Tuning a nanobody against an Immunity protein 63 domain

The starting design is a 118-residue nanobody (VHH) modelled against an Immunity protein 63 domain-containing protein from Chryseotalea sp. WA131a.

Target: MPTLNPDDLQKRLVTKLRKVNGDIELLPEINHSNDFAKPFIELDGHGYNYVCRERGEEIFRKMPFDIDELLYEVFDNLTFEMATKWEVQNRKENEDFRLQLFAKQVDLMTTINADFGQRINNKLQRILKFQPLTS

Starting design: QVQLVESGGGLVQPGGSLRLSCAASGFKYDVPYVNWYRQVPGQGLEWVTSILRDGISAYADSVKGRFTVSRDNPKSTVSLQMNSLKPEDTGVYYCMAFNRRSYYFEHWGQGTQVTVSS

Computed backbone of the complex, before any changes:
């Protein structure tokens, strides 16, 4: 399956972000790289790339094999950023912060796509198994 | 490997000030989502403050207006300025780093003692 052109990819990103009332400024730019730690998308002959660079160094590069995996990686990152900002602003002092953070991220991902929600929840539940909530 | 080291603790009289530092290694370019906790004698860990990569922060009610958290991303450090210190602020202060790149793993420092006493 060939990669989507930039305009069609942008429409897919906007459509999913709108479901969670996200700020359009959160979206990665497509085919416009940066060096200040905001992840961006590159479309090349090998397919999709989800890339982050800072100060001349590549922090990460993910190479999703199709559009669904690209969207999952993008929104895993964006919903984490959204959930952390929400959690810090709604912090319950007598509770492990991960309870609200993970629940919020799962909620956001589920609202975007039910399969995304299930996948992120499974990952986060596995993390909690290795690092249980306090109290 | 990610390591965190707290420093700047000490003995101070009530009303005094201290500045704690949390130095992180193994995180490239900046310190991720960072939390300060304190262990008060005879009690469990208490959350003190949190700071996000972009500087958004929150404070426990008991320290609002007296404590200020800040970060220096080039140096991978987070600082906690503690003013108007009270005896109830006495404890061991820990920084903890959290991010998804470490698979949501909590990375704790060893702690630094703060004692507020007449």

All structures here are computed, and each effect comes from comparing predicted interfaces, not from measurement. Numbering is sequential along each chain, and residues belong to the binder unless identified as the target's.

CDR1 lies against target E54, R55, E57 and I59, with a salt bridge from K28 to target E57. In CDR2, L52, I56 and A58 cover a helical patch of target T84, K85 and V88. Y33 and S50 hydrogen-bond to target R91, and framework W47 rests against it. From CDR3, F98 reaches among target F80, F97, R98, L101 and F102, with Y104 alongside, while R100 and E106 form salt bridges to target D76 and R98, respectively. Each variant is compared with its parent, the best design so far.

1. Introduced into this binder, Y33Q+S102G is a predicted improvement for binding. Y33 hydrogen-bonds to target E87 and R91 and lies against target V88 and F97, whereas Q33 only grazes the surface. Position 102 has no lasting contact in either form. Elsewhere, D30 and R53 gain salt bridges to target R55 and E54, and D54 loses one to target K85. A smaller side chain or a more flexible loop may let the binder settle differently, but the two effects cannot be separated. This variant becomes the parent.

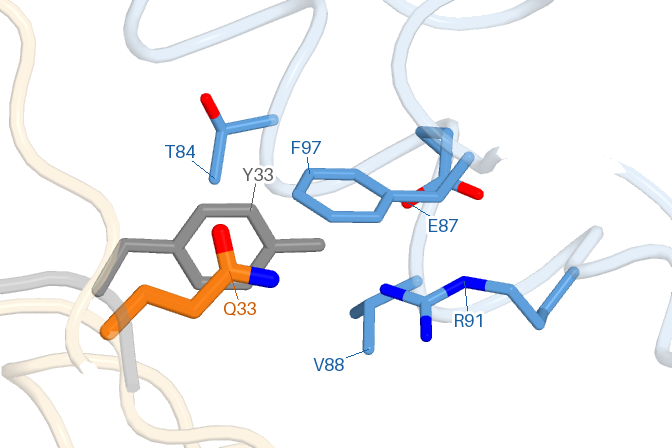
Y33Q beside target T84, E87, V88, R91 and F97, with the old side chain gray, the new one orange and target residues blue. Dashes in these pictures mark polar contacts in a single prediction; only those that persist from model to model count as bonds in the text.

2. Carrying S50V, the binder is predicted to bind like the parent. Valine gives up serine's hydrogen bond to target R91 and instead leans on target V88 and R91. N35 picks up a hydrogen bond to that arginine, which may offset the loss. S50 stays.

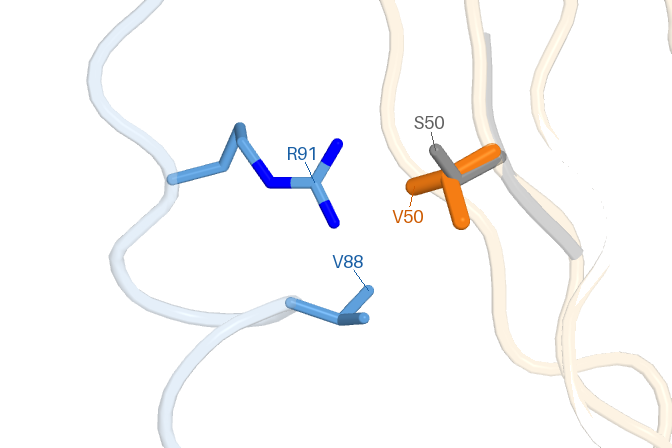
S50V with target V88 and R91.

3. Consider D30S. Relative to the parent, the modelled affinity is neither raised nor lowered. D30 forms a salt bridge with target R55 but sits near the negative charge of target E54. Serine loses both attraction and repulsion and adds a hydrogen bond to that glutamate, apparently an even trade. The parent is unchanged.

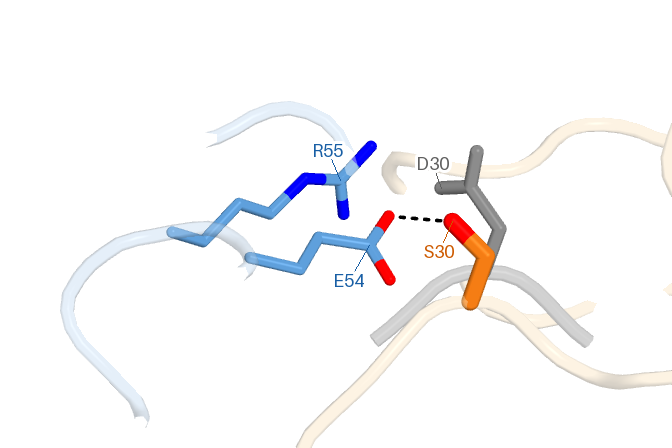
D30S with target E54 and R55.

4. The binder with D30E+R101Y is expected to bind about as avidly as the parent. Glutamate reproduces aspartate's mixed charge contacts with target E54 and R55. Y101 keeps arginine's contact with target I59, reaches target F60 and hydrogen-bonds to target N77. The added contacts bring no evident advantage, and neither mutation is kept.

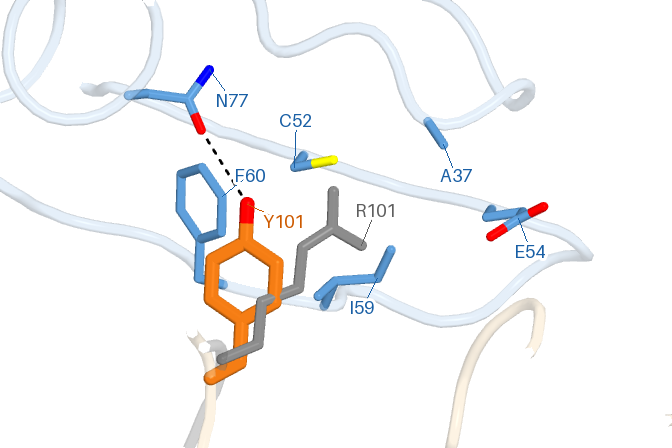
R101Y among target residues including I59, F60 and N77.

5. With F98L, the binder is computed to bind more weakly than the parent. The phenylalanine ring touches target F80, F97, R98 and L101, while leucine reaches only target F97. Both side chains are hydrophobic, so this aromatic-rich patch probably favors the larger, flat ring. F98 stays.

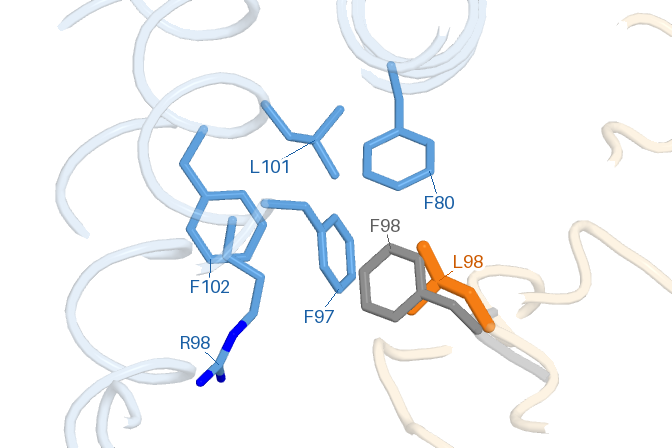
F98L with target F80, F97, R98, L101 and F102.

6. Introduced together, K28Y+L52F+Y59H+E106D is a large setback for predicted binding. In the parent, K28 touches target E57, L52 sits on target T84 and V88, Y59 brushes target E93, and E106 pairs with target R98. The variant cannot be placed reliably on the target, so its contacts are unknown. Crowding by F52 or the shorter reach of D106 could contribute, but no single mutation can be blamed. All are discarded.

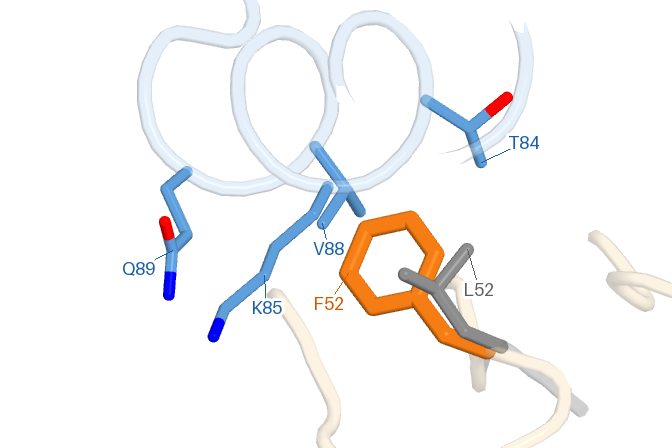
L52F, with the variant laid onto the parent's pose, beside target T84, K85, V88 and Q89.

7. Carrying Q33H+R100I, the binder is modelled as binding much like the parent. H33 rests on target T84, which glutamine only skims. I100 keeps contact with target F80, losing both the salt bridge to target D76 and the like-charge approach to target K123. F98 shifts from target F80, R98 and L101 toward target T84, so its exact partners can apparently vary while the ring is present. The parent stands.

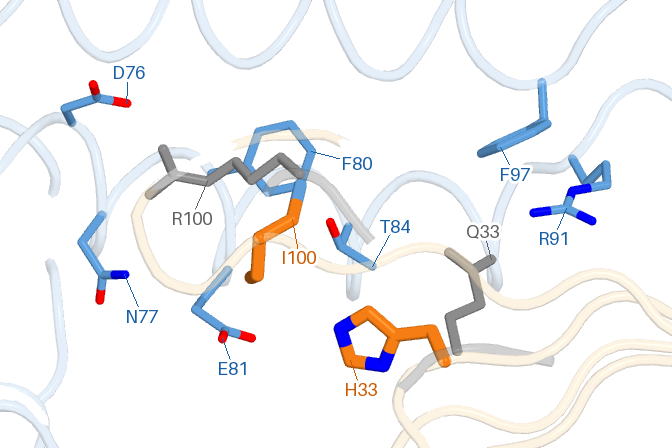
R100I and Q33H with target residues including D76, F80, T84 and R91.

8. Consider D30S+I56L+R100N+F105T. Predicted affinity stays about level with the parent's. S30 again hydrogen-bonds to target E54, and L56 extends from target K85 to target V88 and Q89. N100 keeps target F80 but sheds arginine's charge interactions. T105 gives up phenylalanine's packing against target I127 and F130 and merely brushes target Q131. Gains and losses may be cancelling within the set, which is not adopted.

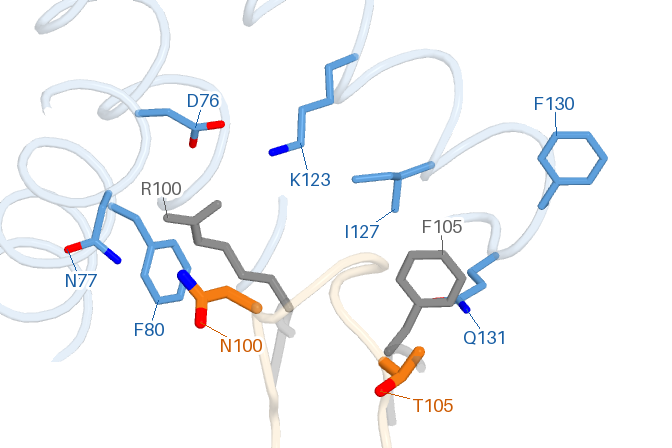
R100N and F105T with target residues including D76, F80, K123, I127 and F130.

9. The binder with K28P is expected to bind as avidly as the parent. Lysine lies against target E57, whereas proline touches target I59. This part of CDR1 seems to tolerate both a lost charge and a stiffer backbone. The mutation is not retained.

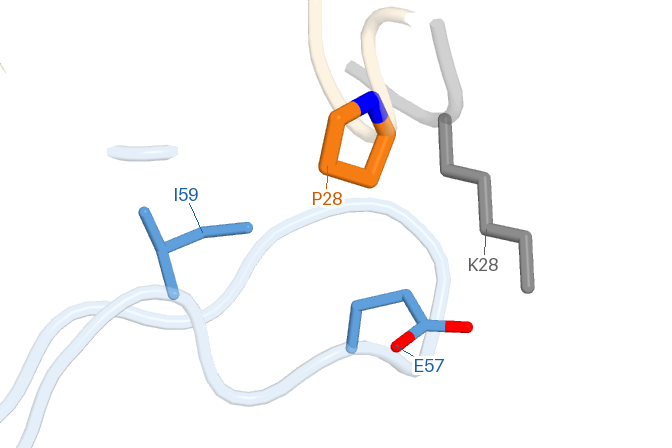
K28P with target E57 and I59.

10. With F105S, the binder is predicted to bind more strongly than the parent. Phenylalanine lies against target I127 and F130, while serine makes no persistent contact, so the contacts do not explain the gain. Removing bulk may let CDR3 sit more comfortably. If so, either threonine in variant 8 lacks that benefit or its companion mutations mask it. F105S joins the parent.

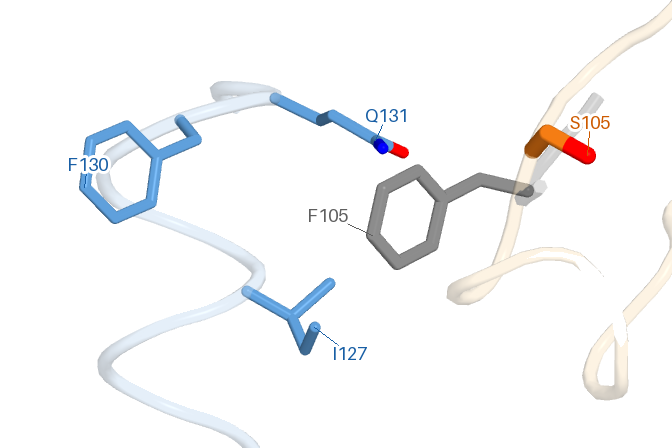
F105S with target I127, F130 and Q131.

11. Introduced into this parent, Y104W is a predicted setback for binding. Tyrosine contacts target F80, F102, L124 and I127 and hydrogen-bonds to target K123. Tryptophan instead settles against target F97, R98, L101 and F102, and CDR1 contacts rearrange too. The larger ring may not fit tyrosine's place, moving instead toward the patch that F98 uses. Y104 stays.

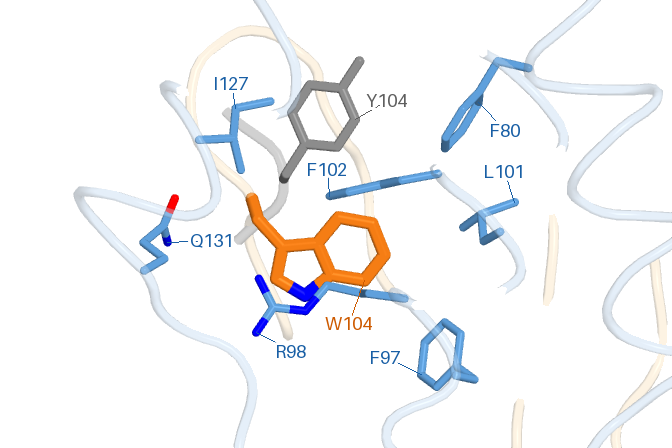
Y104W with target residues including F80, F97, R98, F102 and I127.

12. Carrying K28T+D30S+A58N+R100N, the binder is computed to bind better than the parent. T28 keeps the contact with target E57. N58 still touches target V88 and adds a hydrogen bond to its backbone, which alanine's side chain cannot do. S30 and N100 each give up a salt bridge but escape a nearby like charge, target E54 and K123 respectively. R101 now lies against target P39, N77 and F80. D30S and R100N appear in earlier neutral variants, making the N58 bond a tempting explanation, but nothing isolates it. All four are carried forward.

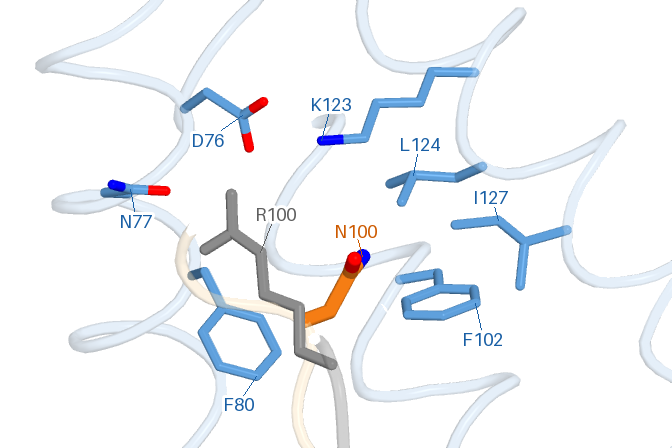
R100N with target residues including D76, N77, F80 and K123.

13. Consider Y29G. The modelled affinity is essentially that of the parent. The ring's packing against target E54 and I59 disappears, but the glycine backbone hydrogen-bonds to target E57, and S30 gains a bond to target R55. These polar contacts may compensate. Y29 remains.

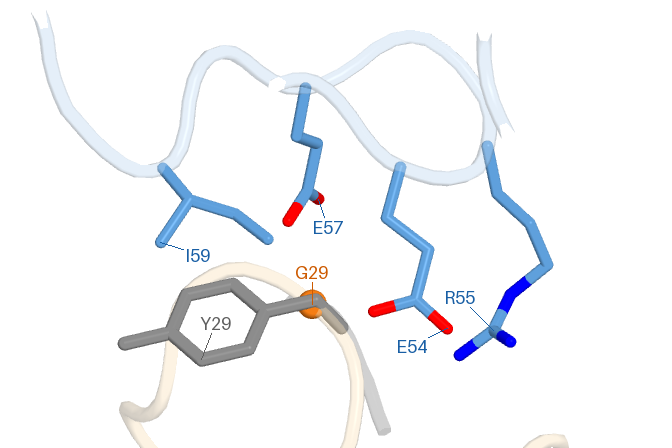
Y29G with target E54, R55, E57 and I59.

14. The binder with Y29I+N58L+N99Y+R101N is expected to bind far less avidly than the parent. I29 loses tyrosine's contacts, L58 lacks the hydrogen bond to target V88, and position 99 still only grazes target F80. R101 has a salt bridge to target E81, a bond to the backbone of target A37 and packing against target P39, N77 and F80, whereas N101 offers just a backbone bond to target K62. Losing arginine's reach and charge is plausibly costly, but the whole pose shifts and the blame cannot be divided. None is kept.

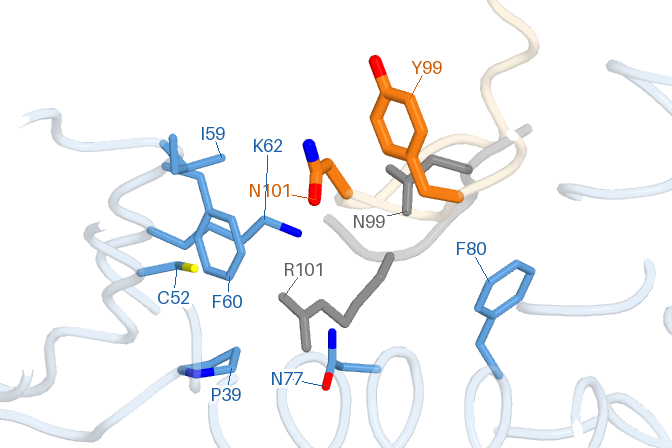
R101N and N99Y with target residues including P39, K62, N77 and F80.

15. With Y59N+E106D, the binder is predicted to bind more weakly than the parent. N59 loses a faint contact with target E93. D106, one methylene shorter than glutamate, loses the salt bridge to target R98, and R101 also sheds packing. The broken bridge is a plausible cause, though positions 59 and 106 change together here, as in variant 6. The parent stands.

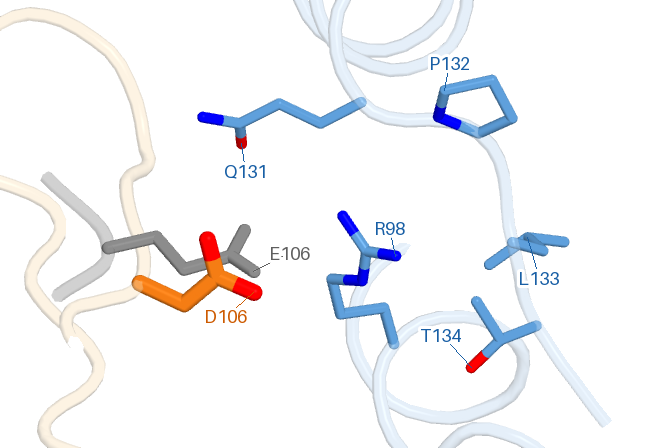
E106D with target R98 and Q131 to T134.

16. Introduced alone, I56L is a neutral change for predicted binding. As in variant 8, leucine keeps isoleucine's contact with target K85 and adds target V88 and Q89. Either isomer seems to cover this helix adequately, and I56 stays.

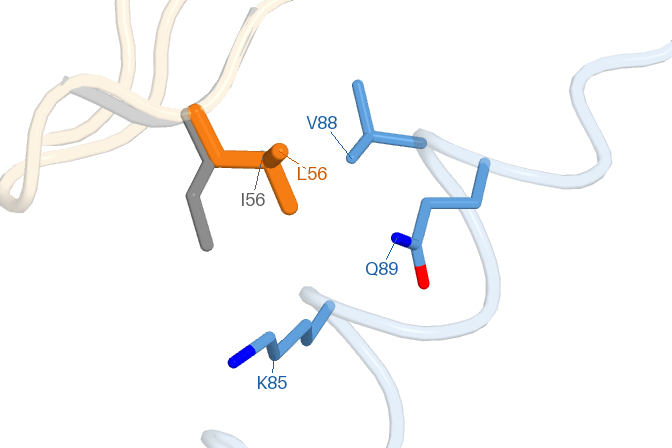
I56L with target K85, V88 and Q89.

The best design overall is variant 12, which carries K28T+D30S+Y33Q+A58N+R100N+S102G+F105S. Its interface is modelled with confidence, and it is predicted to bind far better than the starting design.

Final design: QVQLVESGGGLVQPGGSLRLSCAASGFTYSVPQVNWYRQVPGQGLEWVTSILRDGISNYADSVKGRFTVSRDNPKSTVSLQMNSLKPEDTGVYYCMAFNNRGYYSEHWGQGTQVTVSS

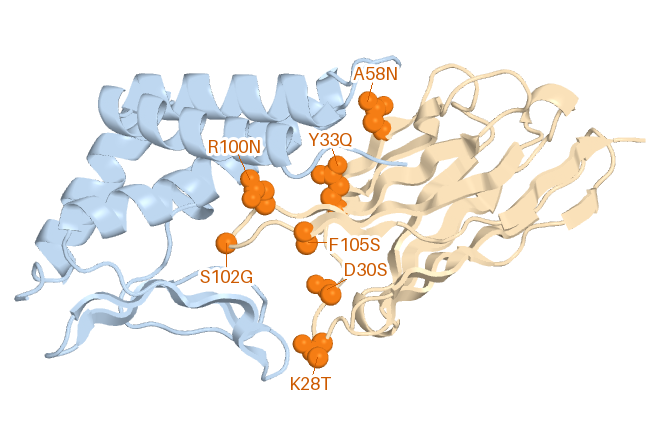
The final complex, with the target pale blue, the binder pale orange and side chains that differ from the start as orange spheres.

What does this target want from a binder? The predictions favor well-sized aromatics in CDR3: phenylalanine at 98 for the patch around target F80, F97 and F102, and tyrosine at 104 beside target I127. Around them, long charged side chains appear useful, with R101 reaching target E81 and E106 reaching target R98, although that evidence comes from combined mutations. Along the helix bearing target K85 and V88, the favored design uses aliphatic residues at 52 and 56 and a hydrogen-bonding asparagine at 58.

Neutral polar residues serve at 30 and 100, where the target presents mixed charges. Serine is favored over phenylalanine at 105, Q33 and G102 are favored as a pair, and positions 28, 29 and 50 tolerate some change. The predictions argue against shrinking F98 to leucine, enlarging Y104 to tryptophan, and the combinations that shorten R101 to asparagine or E106 to aspartate. They also give no reason to add contacts for their own sake, since a side chain that touches more of the target often leaves predicted binding no better.